# Substitutions in a nanobody against a conserved Lactobacillus crispatus protein

The starting design was a 119-residue nanobody (VHH) that sat against a mostly helical surface of a conserved protein from Lactobacillus crispatus. All structures and outcomes were computed rather than measured, with each effect judged from a predicted interface. Numbering is sequential along each chain and follows no antibody scheme.

Target: MYKIVFYQDKNGRREVEEYLKRISSSKQLNDKRVAGKLCYQLELLELLGPQIEYPQARFLRGLKYPIWELRPLPERVFFIAWQKDNFVLLSHYTKDQNKTDIKQLNHAIRLADDWFERFGK

Starting design: QVQLQESGGGLVQAGGSLRLSCAASERSGRITMMGWYRQAPGKEREFVATIIFRILTNYADSVKGRFTISRDNAKNTVYLQMNSLKPEDTAVYYCAAIATRDDDVEEYWGQGTQVTVSS

Computed backbone of the complex, before any changes:
């Protein structure tokens, strides 16, 4: 069984953990639906690890790190594989109709840089 | 399909404690979040606490530091330990669960248990 880790930056911010807590307590049904989907996908990730399948998760090819995205649609959550049995949740964003995906991916890469610098590959 | 049964409510003096329990049906293995909400007379139902992805906890500001949510996975039961109770905590407390199946999300509610805090 794999371990899920919530990334915490040097200032103590835990972007994905804080997001999940916020939407889980929201009065908005759509937020609760995203929270439920994300939790389900995290349980699948714990159980299946790299065997988790599209459309629940997607591996992103050609990057500096082994970055994946979870798909609690319309949201995305970027994560990396780390060491043998760990996945680190980095950041989240709402996918829209434009190409802001590049900025969000670069943000996730910077968080991965910080993680590996602090804790090793 | 998921059934939730609350227990542990009652009458208690201000400053006292109560522990609420919510037992889920045996088909609750798909439940990804459980929590507590409350509704005082004449008010909207409000969030109290959740336990998310088995270990993450979240609390309304009004109860933080006084209430503790926990889960016994072996018994499929979630608890709310309520300490330092105040008259404004008086409400019907509802257990809620979010279950996920085939990318669909379902919200289930218990029948509620009354908590009354006297001065």
């Amino acid at each position: 069984m794999y371990k899920i880790v919530f990334y915490q930056d040097k200032n103590g911010r835990r972007e994905v953990e804080e997001y999940l807590k916020r939407i889980s307590s929201s009065k908005q049904l759509n937020d609760k639906r995203v929270a439920g989907k994300l939790c389900y996908q995290l349980e699948l990730l714990e159980l299946l690890g790299p065997q988790i399948e599209y459309p629940q998760a997607r591996f992103l090819r050609g990057l500096k790190y082994p970055i994946w995205e979870l798909r609690p649609l319309p949201e995305r959550v970027f994560f990396i594989a780390w060491q043998k049995d760990n996945f680190v949740l980095l950041s989240h964003y709402t996918k829209d109709q434009n190409k802001t995906d590049i900025k969000q991916l670069n943000h996730a890469i910077r968080l991965a840089d910080d993680w590996f610098e602090r804790f090793g590959k | 399909q998921v059934q939730l049964q609350e227990s542990g409510g009652g009458l208690v003096q201000a400053g006292g404690s109560l522990r609420l329990s919510c037992a889920a049906s045996e088909r609750s293995g798909r439940i990804t979040m459980m929590g507590w909400y409350r509704q005082a007379p004449g008010k909207e139902r409000e969030f109290v606490a959740t336990i998310i992805f088995r270990i993450l906890t979240n609390y309304a500001d009004s109860v933080k530091g006084r209430f503790t949510i926990s889960r016994d996975n072996a018994k499929n039961t979630v608890y709310l330990q309520m300490n330092s109770l105040k008259p404004e905590d008086t409400a019907v407390y509802y257990c809620a669960a979010i279950a996920t199946r085939d990318d669909d999300v379902e919200e289930y509610w218990g029948q509620g248990t009354q908590v009354t805090v006297s001065s």

In the binder's CDR2, Ile52 lay against target Leu20, Lys21 and Ser24, Phe53 against target Ile4, Leu42, Glu43 and Glu46, and Leu56 against target Phe6 and Glu17. CDR1 and CDR3 covered the target helix around Cys39 and Tyr40. Binder Glu44, Arg54 and Glu107 formed salt bridges with target Lys27, Glu46 and Lys32, respectively. Each candidate was compared with its parent, the best design at that point.

(1) Against the starting design, the I52F/F53S/I55G candidate lost on predicted affinity. Binder Phe52 reached target Cys39 in place of Lys21, and position 55 had no steady contact before or after. Binder Ser53 hydrogen-bonded to target Glu43 but gave up the ring's packing on target Ile4 and Leu42, a plausible cost that this combination did not isolate.

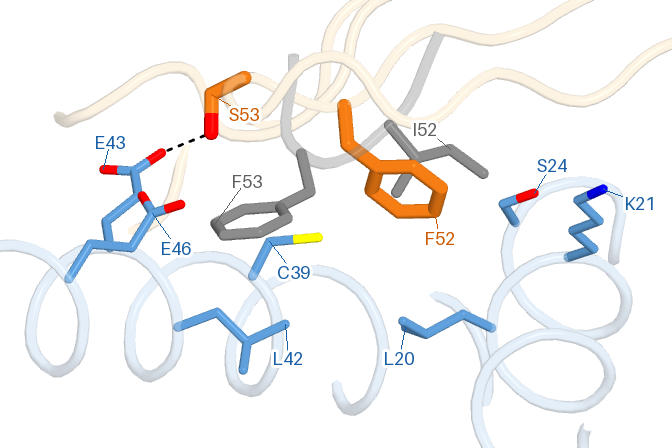
I52F and F53S near target Leu20, Cys39, Leu42 and Glu43, with old side chains gray, new ones orange and target residues blue. Each close-up shows one of several predicted models, with close polar atoms joined by dashes; the text goes by what most predictions agree on, which may be fewer bonds.

(2) When L56F/N58S/V105F was introduced, binding was predicted to weaken greatly. In the parent, binder Leu56 met target Phe6 and Glu17, binder Asn58 hydrogen-bonded to the backbone of target Lys21, and binder Val105 rested on target Arg33 and Lys37. The candidate could not be placed reliably, so crowding by the new rings remained conjecture. The starting design was retained.

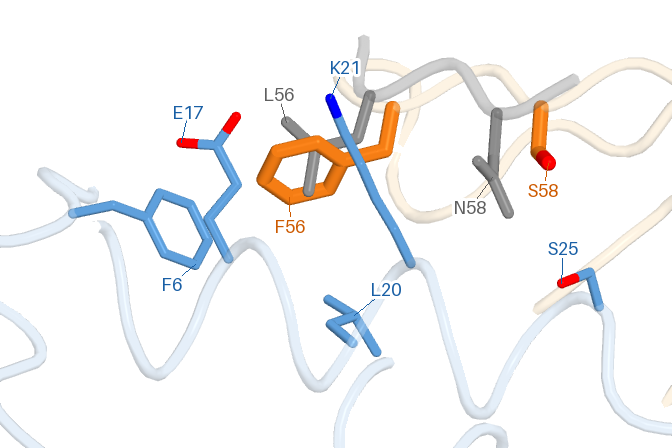
L56F and N58S beside target Phe6, Glu17, Lys21 and Ser25.

(3) For this binder, F53D/L56M helped predicted binding, and the candidate became the parent. Binder Asp53 only grazed target Glu46, while binder Met56 lay on target Leu20 and Lys21 instead of Phe6 and Glu17. Binder Ile55 gained contacts with target Phe6, Leu42 and Glu46. The flexible methionine and newly engaged isoleucine may together have outweighed the lost ring.

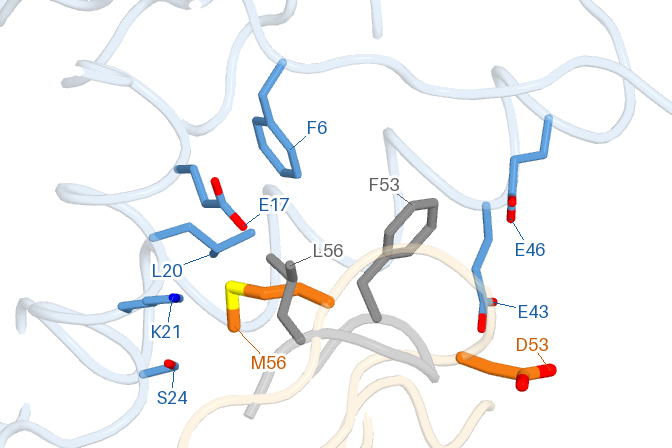
F53D and L56M with target Phe6, Leu20, Lys21 and Glu46.

(4) Carrying R54L/I55G/V105A, the nanobody was expected to bind about as well as the parent, which was kept. Binder Leu54 traded the salt bridge to target Glu46 for packing on target Leu42, and binder Gly55 lost the isoleucine's contacts. In CDR3, Ala105 gained a backbone hydrogen bond to target Arg33. Gains and losses may have cancelled.

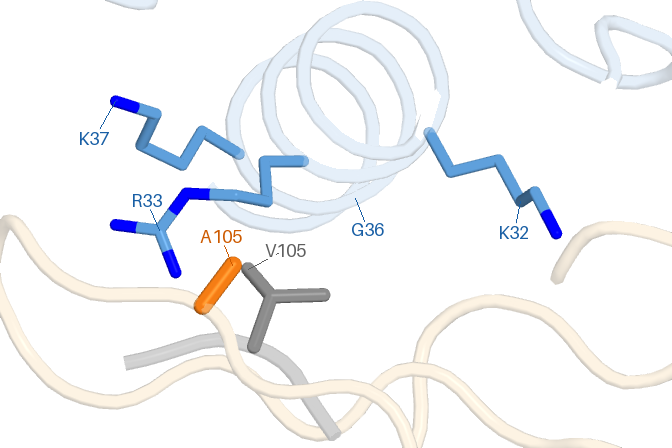
V105A beside target Lys32, Arg33, Gly36 and Lys37.

(5) With R54N/M56Q/V105Y, the binder was predicted to hold the target far less tightly. The substitutions removed the charge paired with target Glu46, put a polar amide where methionine had met target Leu20, and enlarged the side chain beside target Arg33 and Gly36. No dependable binding arrangement emerged to show which mattered.

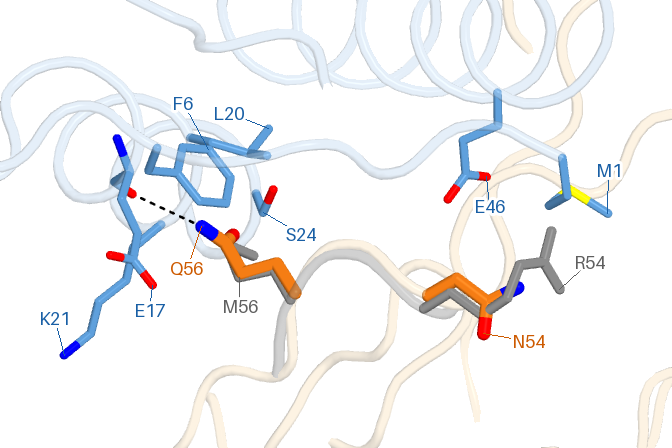
R54N and M56Q near target Met1, Leu20, Lys21 and Glu46.

(6) In the presence of I55V, modelled binding appeared diminished. Binder Ile55 had spanned target Ile4, Phe6, Leu42 and Glu46, where a strand adjoins a helix, whereas valine reached only Phe6. Being one carbon smaller, it probably filled this largely hydrophobic patch less well.

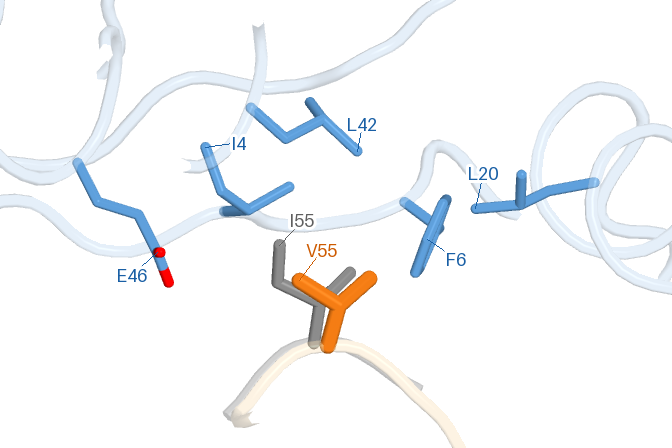
I55V among target Ile4, Phe6, Leu42 and Glu46.

(7) Against the parent, the I55D candidate lost heavily on predicted affinity, and its position on the target was uncertain. Aspartate would bring a negative charge to the target's nonpolar Ile4, Phe6 and Leu42, close to its acidic Glu46. That may cost more than simply removing the side chain, which had been tolerated alongside other substitutions in candidate 4.

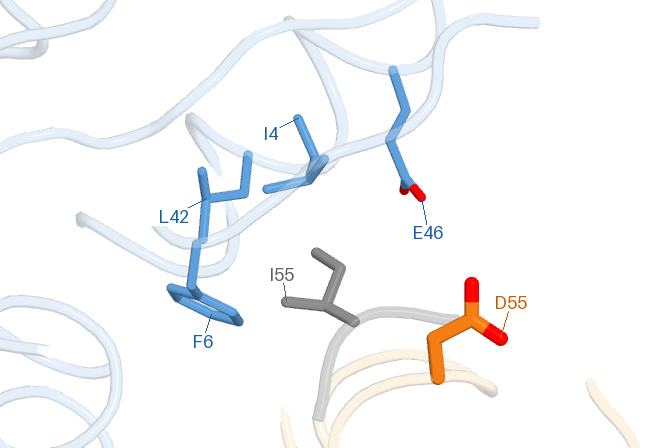
I55D laid onto the parent's pose, with target Ile4, Phe6, Leu42 and Glu46.

(8) When D53F/T100V/V105A was introduced, binding was predicted to improve, and all three substitutions were carried forward. The restored binder Phe53 covered target Ile4, Leu42, Glu43 and Glu46, while binder Ile55 released target Phe6 and Leu42. In CDR3, Val100 gave up threonine's hydrogen bond to the backbone of target Gly36 but nestled against target Gly36, Lys37 and Tyr40. The backbone of binder Ala105 again bonded to target Arg33. No single substitution could be credited.

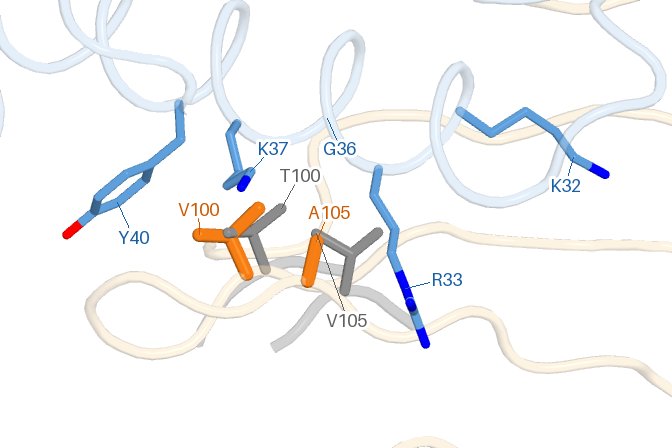
T100V and V105A along target Arg33, Gly36, Lys37 and Tyr40.

(9) For the new parent, G29F/F53S/M56I hindered predicted binding. In CDR1, neither Gly29 nor Phe29 engaged the target steadily. Binder Ser53 touched target Cys39 and Glu43 but not Ile4, Leu42 or Glu46, and binder Ile56 missed target Glu17, which methionine reached in this parent. Renewed packing by binder Ile55 apparently did not compensate.

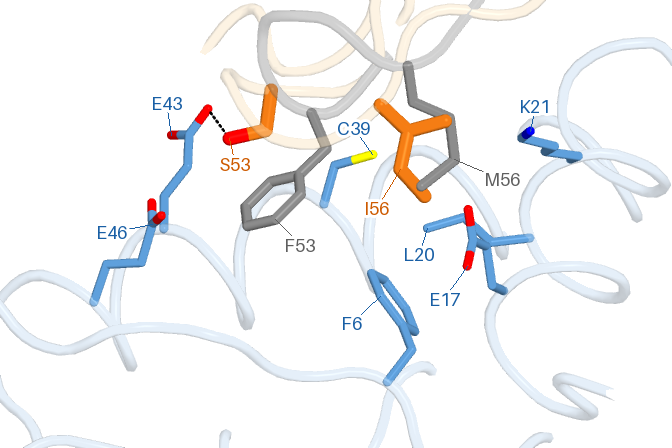
F53S and M56I near target Phe6, Glu17, Cys39 and Glu43.

(10) Carrying I52F, the nanobody was predicted to be a stronger binder than the parent and replaced it. Binder Phe52 kept isoleucine's contacts with target Leu20 and Ser24 and added Lys21 and Cys39, while binder Phe53 also gained target Cys39. The larger ring probably bridged the two target helices more fully. This suggested that candidate 1 had suffered from its other substitutions, although its parent differed.

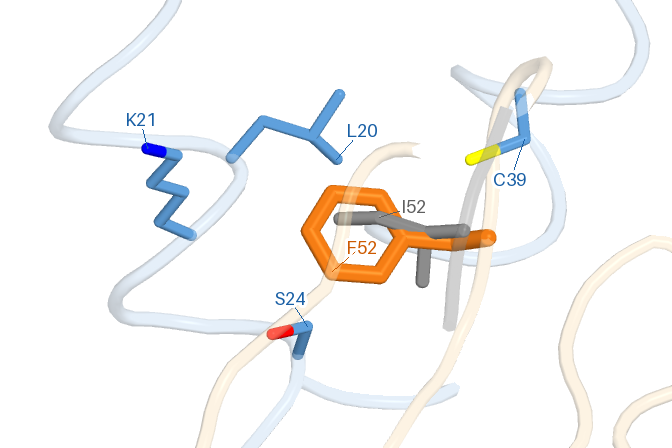
I52F among target Leu20, Lys21, Ser24 and Cys39.

(11) With F53S, the binder was computed to bind less tightly. Serine hydrogen-bonded to target Glu43 but lost the ring's contacts with target Ile4, Cys39, Leu42 and Glu46. A small polar side chain seemed a poor exchange for broad packing, so the gain in candidate 3 may have come despite the missing ring.

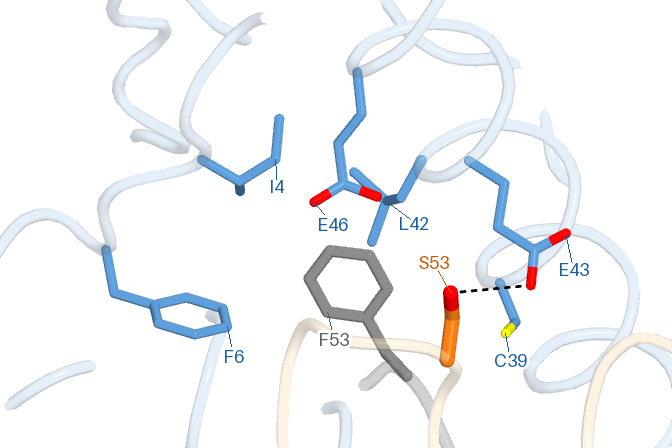
F53S beside target Ile4, Cys39, Leu42, Glu43 and Glu46.

(12) In the presence of F53S/M56I/E106Y, predicted binding was greatly diminished. Binder Ser53 only brushed target Cys39 and Glu43, and binder Ile56 again missed target Glu17. In CDR3, Tyr106 lost glutamate's salt bridge to target Arg33 and found no lasting partner. Losses in both loops probably contributed.

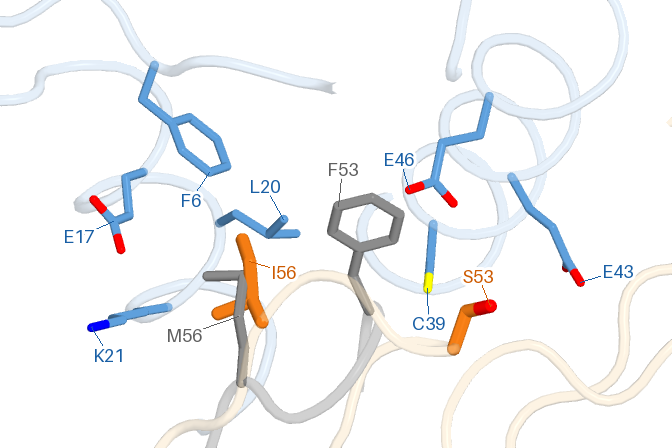
F53S and M56I with target Glu17, Leu20, Cys39 and Glu43.

(13) Against the parent, the I98N/D103E candidate lost by a wide margin on predicted affinity. In CDR3, Ile98 had rested on target Lys32 and Gly36, which Asn98 scarcely reached. Binder Glu103 lay against target Pro55 and lacked aspartate's hydrogen bond to target Gln56. Either the reduced nonpolar cover on the helix or the lost bond to the loop could have been responsible.

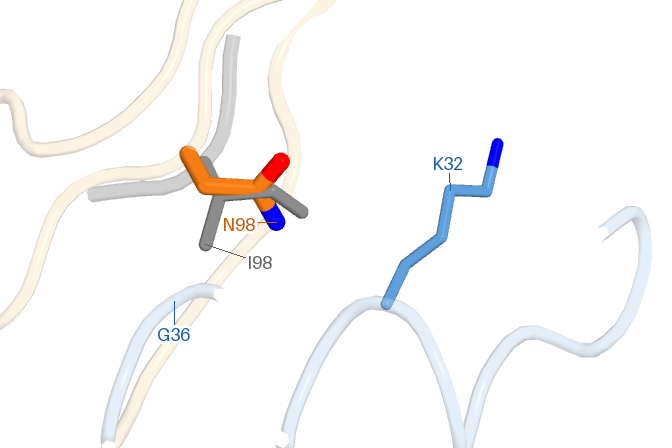
I98N beside target Lys32 and Gly36.

(14) When F52V/F53S/R54L was introduced, binding was predicted to weaken sharply. Binder Val52 retained target Leu20 and Cys39 but lost Lys21 and Ser24, and binder Ser53 met only target Glu43. Binder Leu54 offered nothing in place of the salt bridge to target Glu46. CDR2 thus lost both rings and its positive charge at once, and their costs could not be separated.

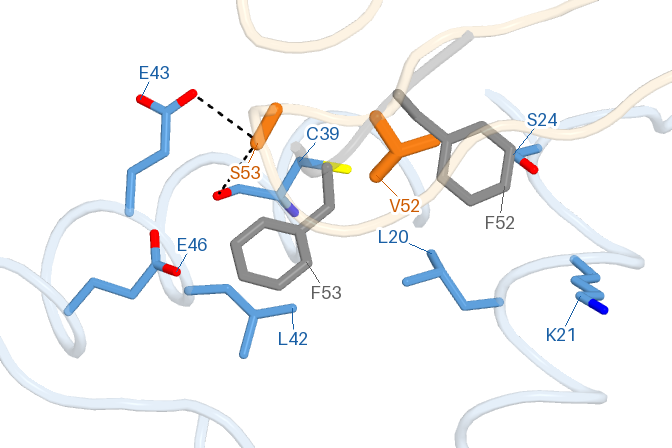
F52V and F53S near target Leu20, Ser24, Cys39 and Glu43.

(15) For this binder, M56I alone severely hindered predicted binding. Binder Met56 had stretched across target Phe6, Glu17, Leu20 and Lys21, whereas isoleucine made only marginal contact with Lys21. A long, unbranched chain probably suited this surface better. Isoleucine had kept more contacts in candidates 9 and 12, however, so its fit seemed to depend on its neighbours.

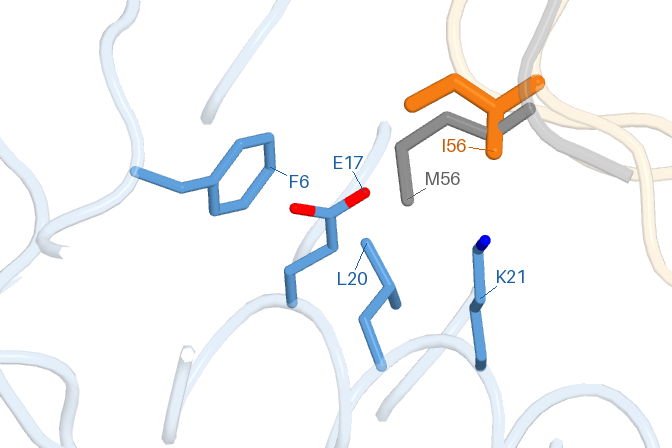
M56I among target Phe6, Glu17, Leu20 and Lys21.

(16) Carrying D102N/A105W, the nanobody was expected to be a far weaker binder than the parent. Binder Asn102 lost only faint contacts with target Tyr40 and Gln56. Binder Trp105 lay on target Leu29 and Arg33, without alanine's backbone hydrogen bond to Arg33 or its contact with target Lys37. The bulky indole may have kept CDR3 from settling against the helix.

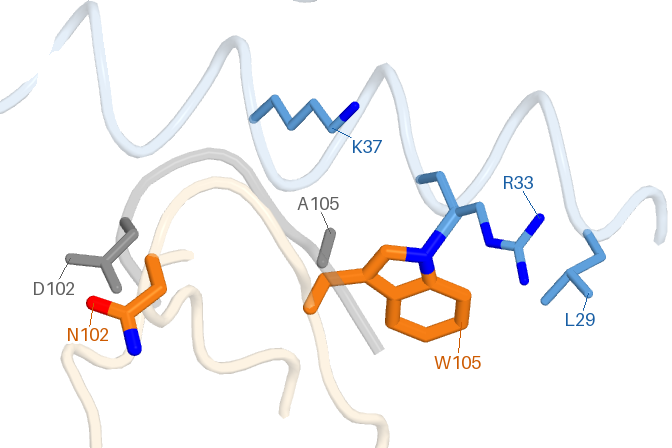
D102N and A105W near target Leu29, Arg33 and Lys37.

Candidate 10 ranked best overall. It differed from the starting design by I52F/L56M/T100V/V105A and was predicted to bind far better, with a confidently modelled interface.

Final design: QVQLQESGGGLVQAGGSLRLSCAASERSGRITMMGWYRQAPGKEREFVATIFFRIMTNYADSVKGRFTISRDNAKNTVYLQMNSLKPEDTAVYYCAAIAVRDDDAEEYWGQGTQVTVSS

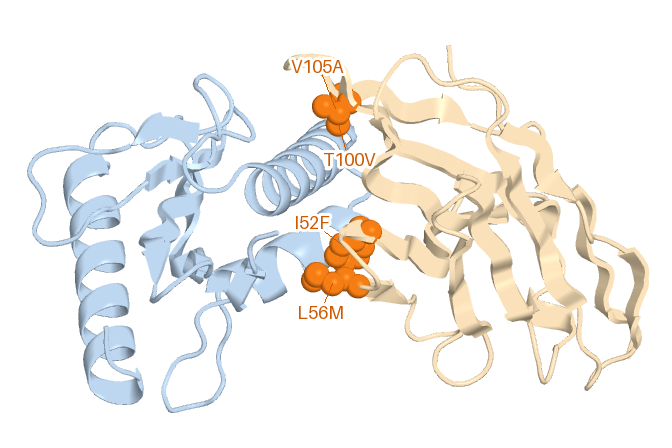
The final complex, with the target pale blue, the binder pale orange and side chains that differ from the start as orange spheres.

The predictions favored a hydrophobic CDR2 spread across the target's helices and the adjoining strand. This meant phenylalanine at binder position 52 between target Leu20 and Cys39, another at 53 over target Ile4 and Leu42, and methionine at 56 reaching target Phe6 and Glu17. Where the ring at 53 was absent, isoleucine served better at binder position 55 than valine or aspartate.

In CDR3, the favored design set nonpolar Ile98 and Val100 near target Gly36, and a small Ala105 whose backbone could bond to target Arg33. Around this packing, binder Arg30 and Arg54 paired with target Glu43 and Glu46, and binder Glu44, Glu106 and Glu107 with target Lys27, Arg33 and Lys32. These CDR3 and charge preferences were less certain, since none was tested alone.

The predictions argued against serine at binder position 53, isoleucine at 56 and a negative charge at 55. On the evidence of combined substitutions, they also disfavored a polar residue at binder position 98 and an aromatic side chain at 105, where every candidate bearing one fared far worse than its parent.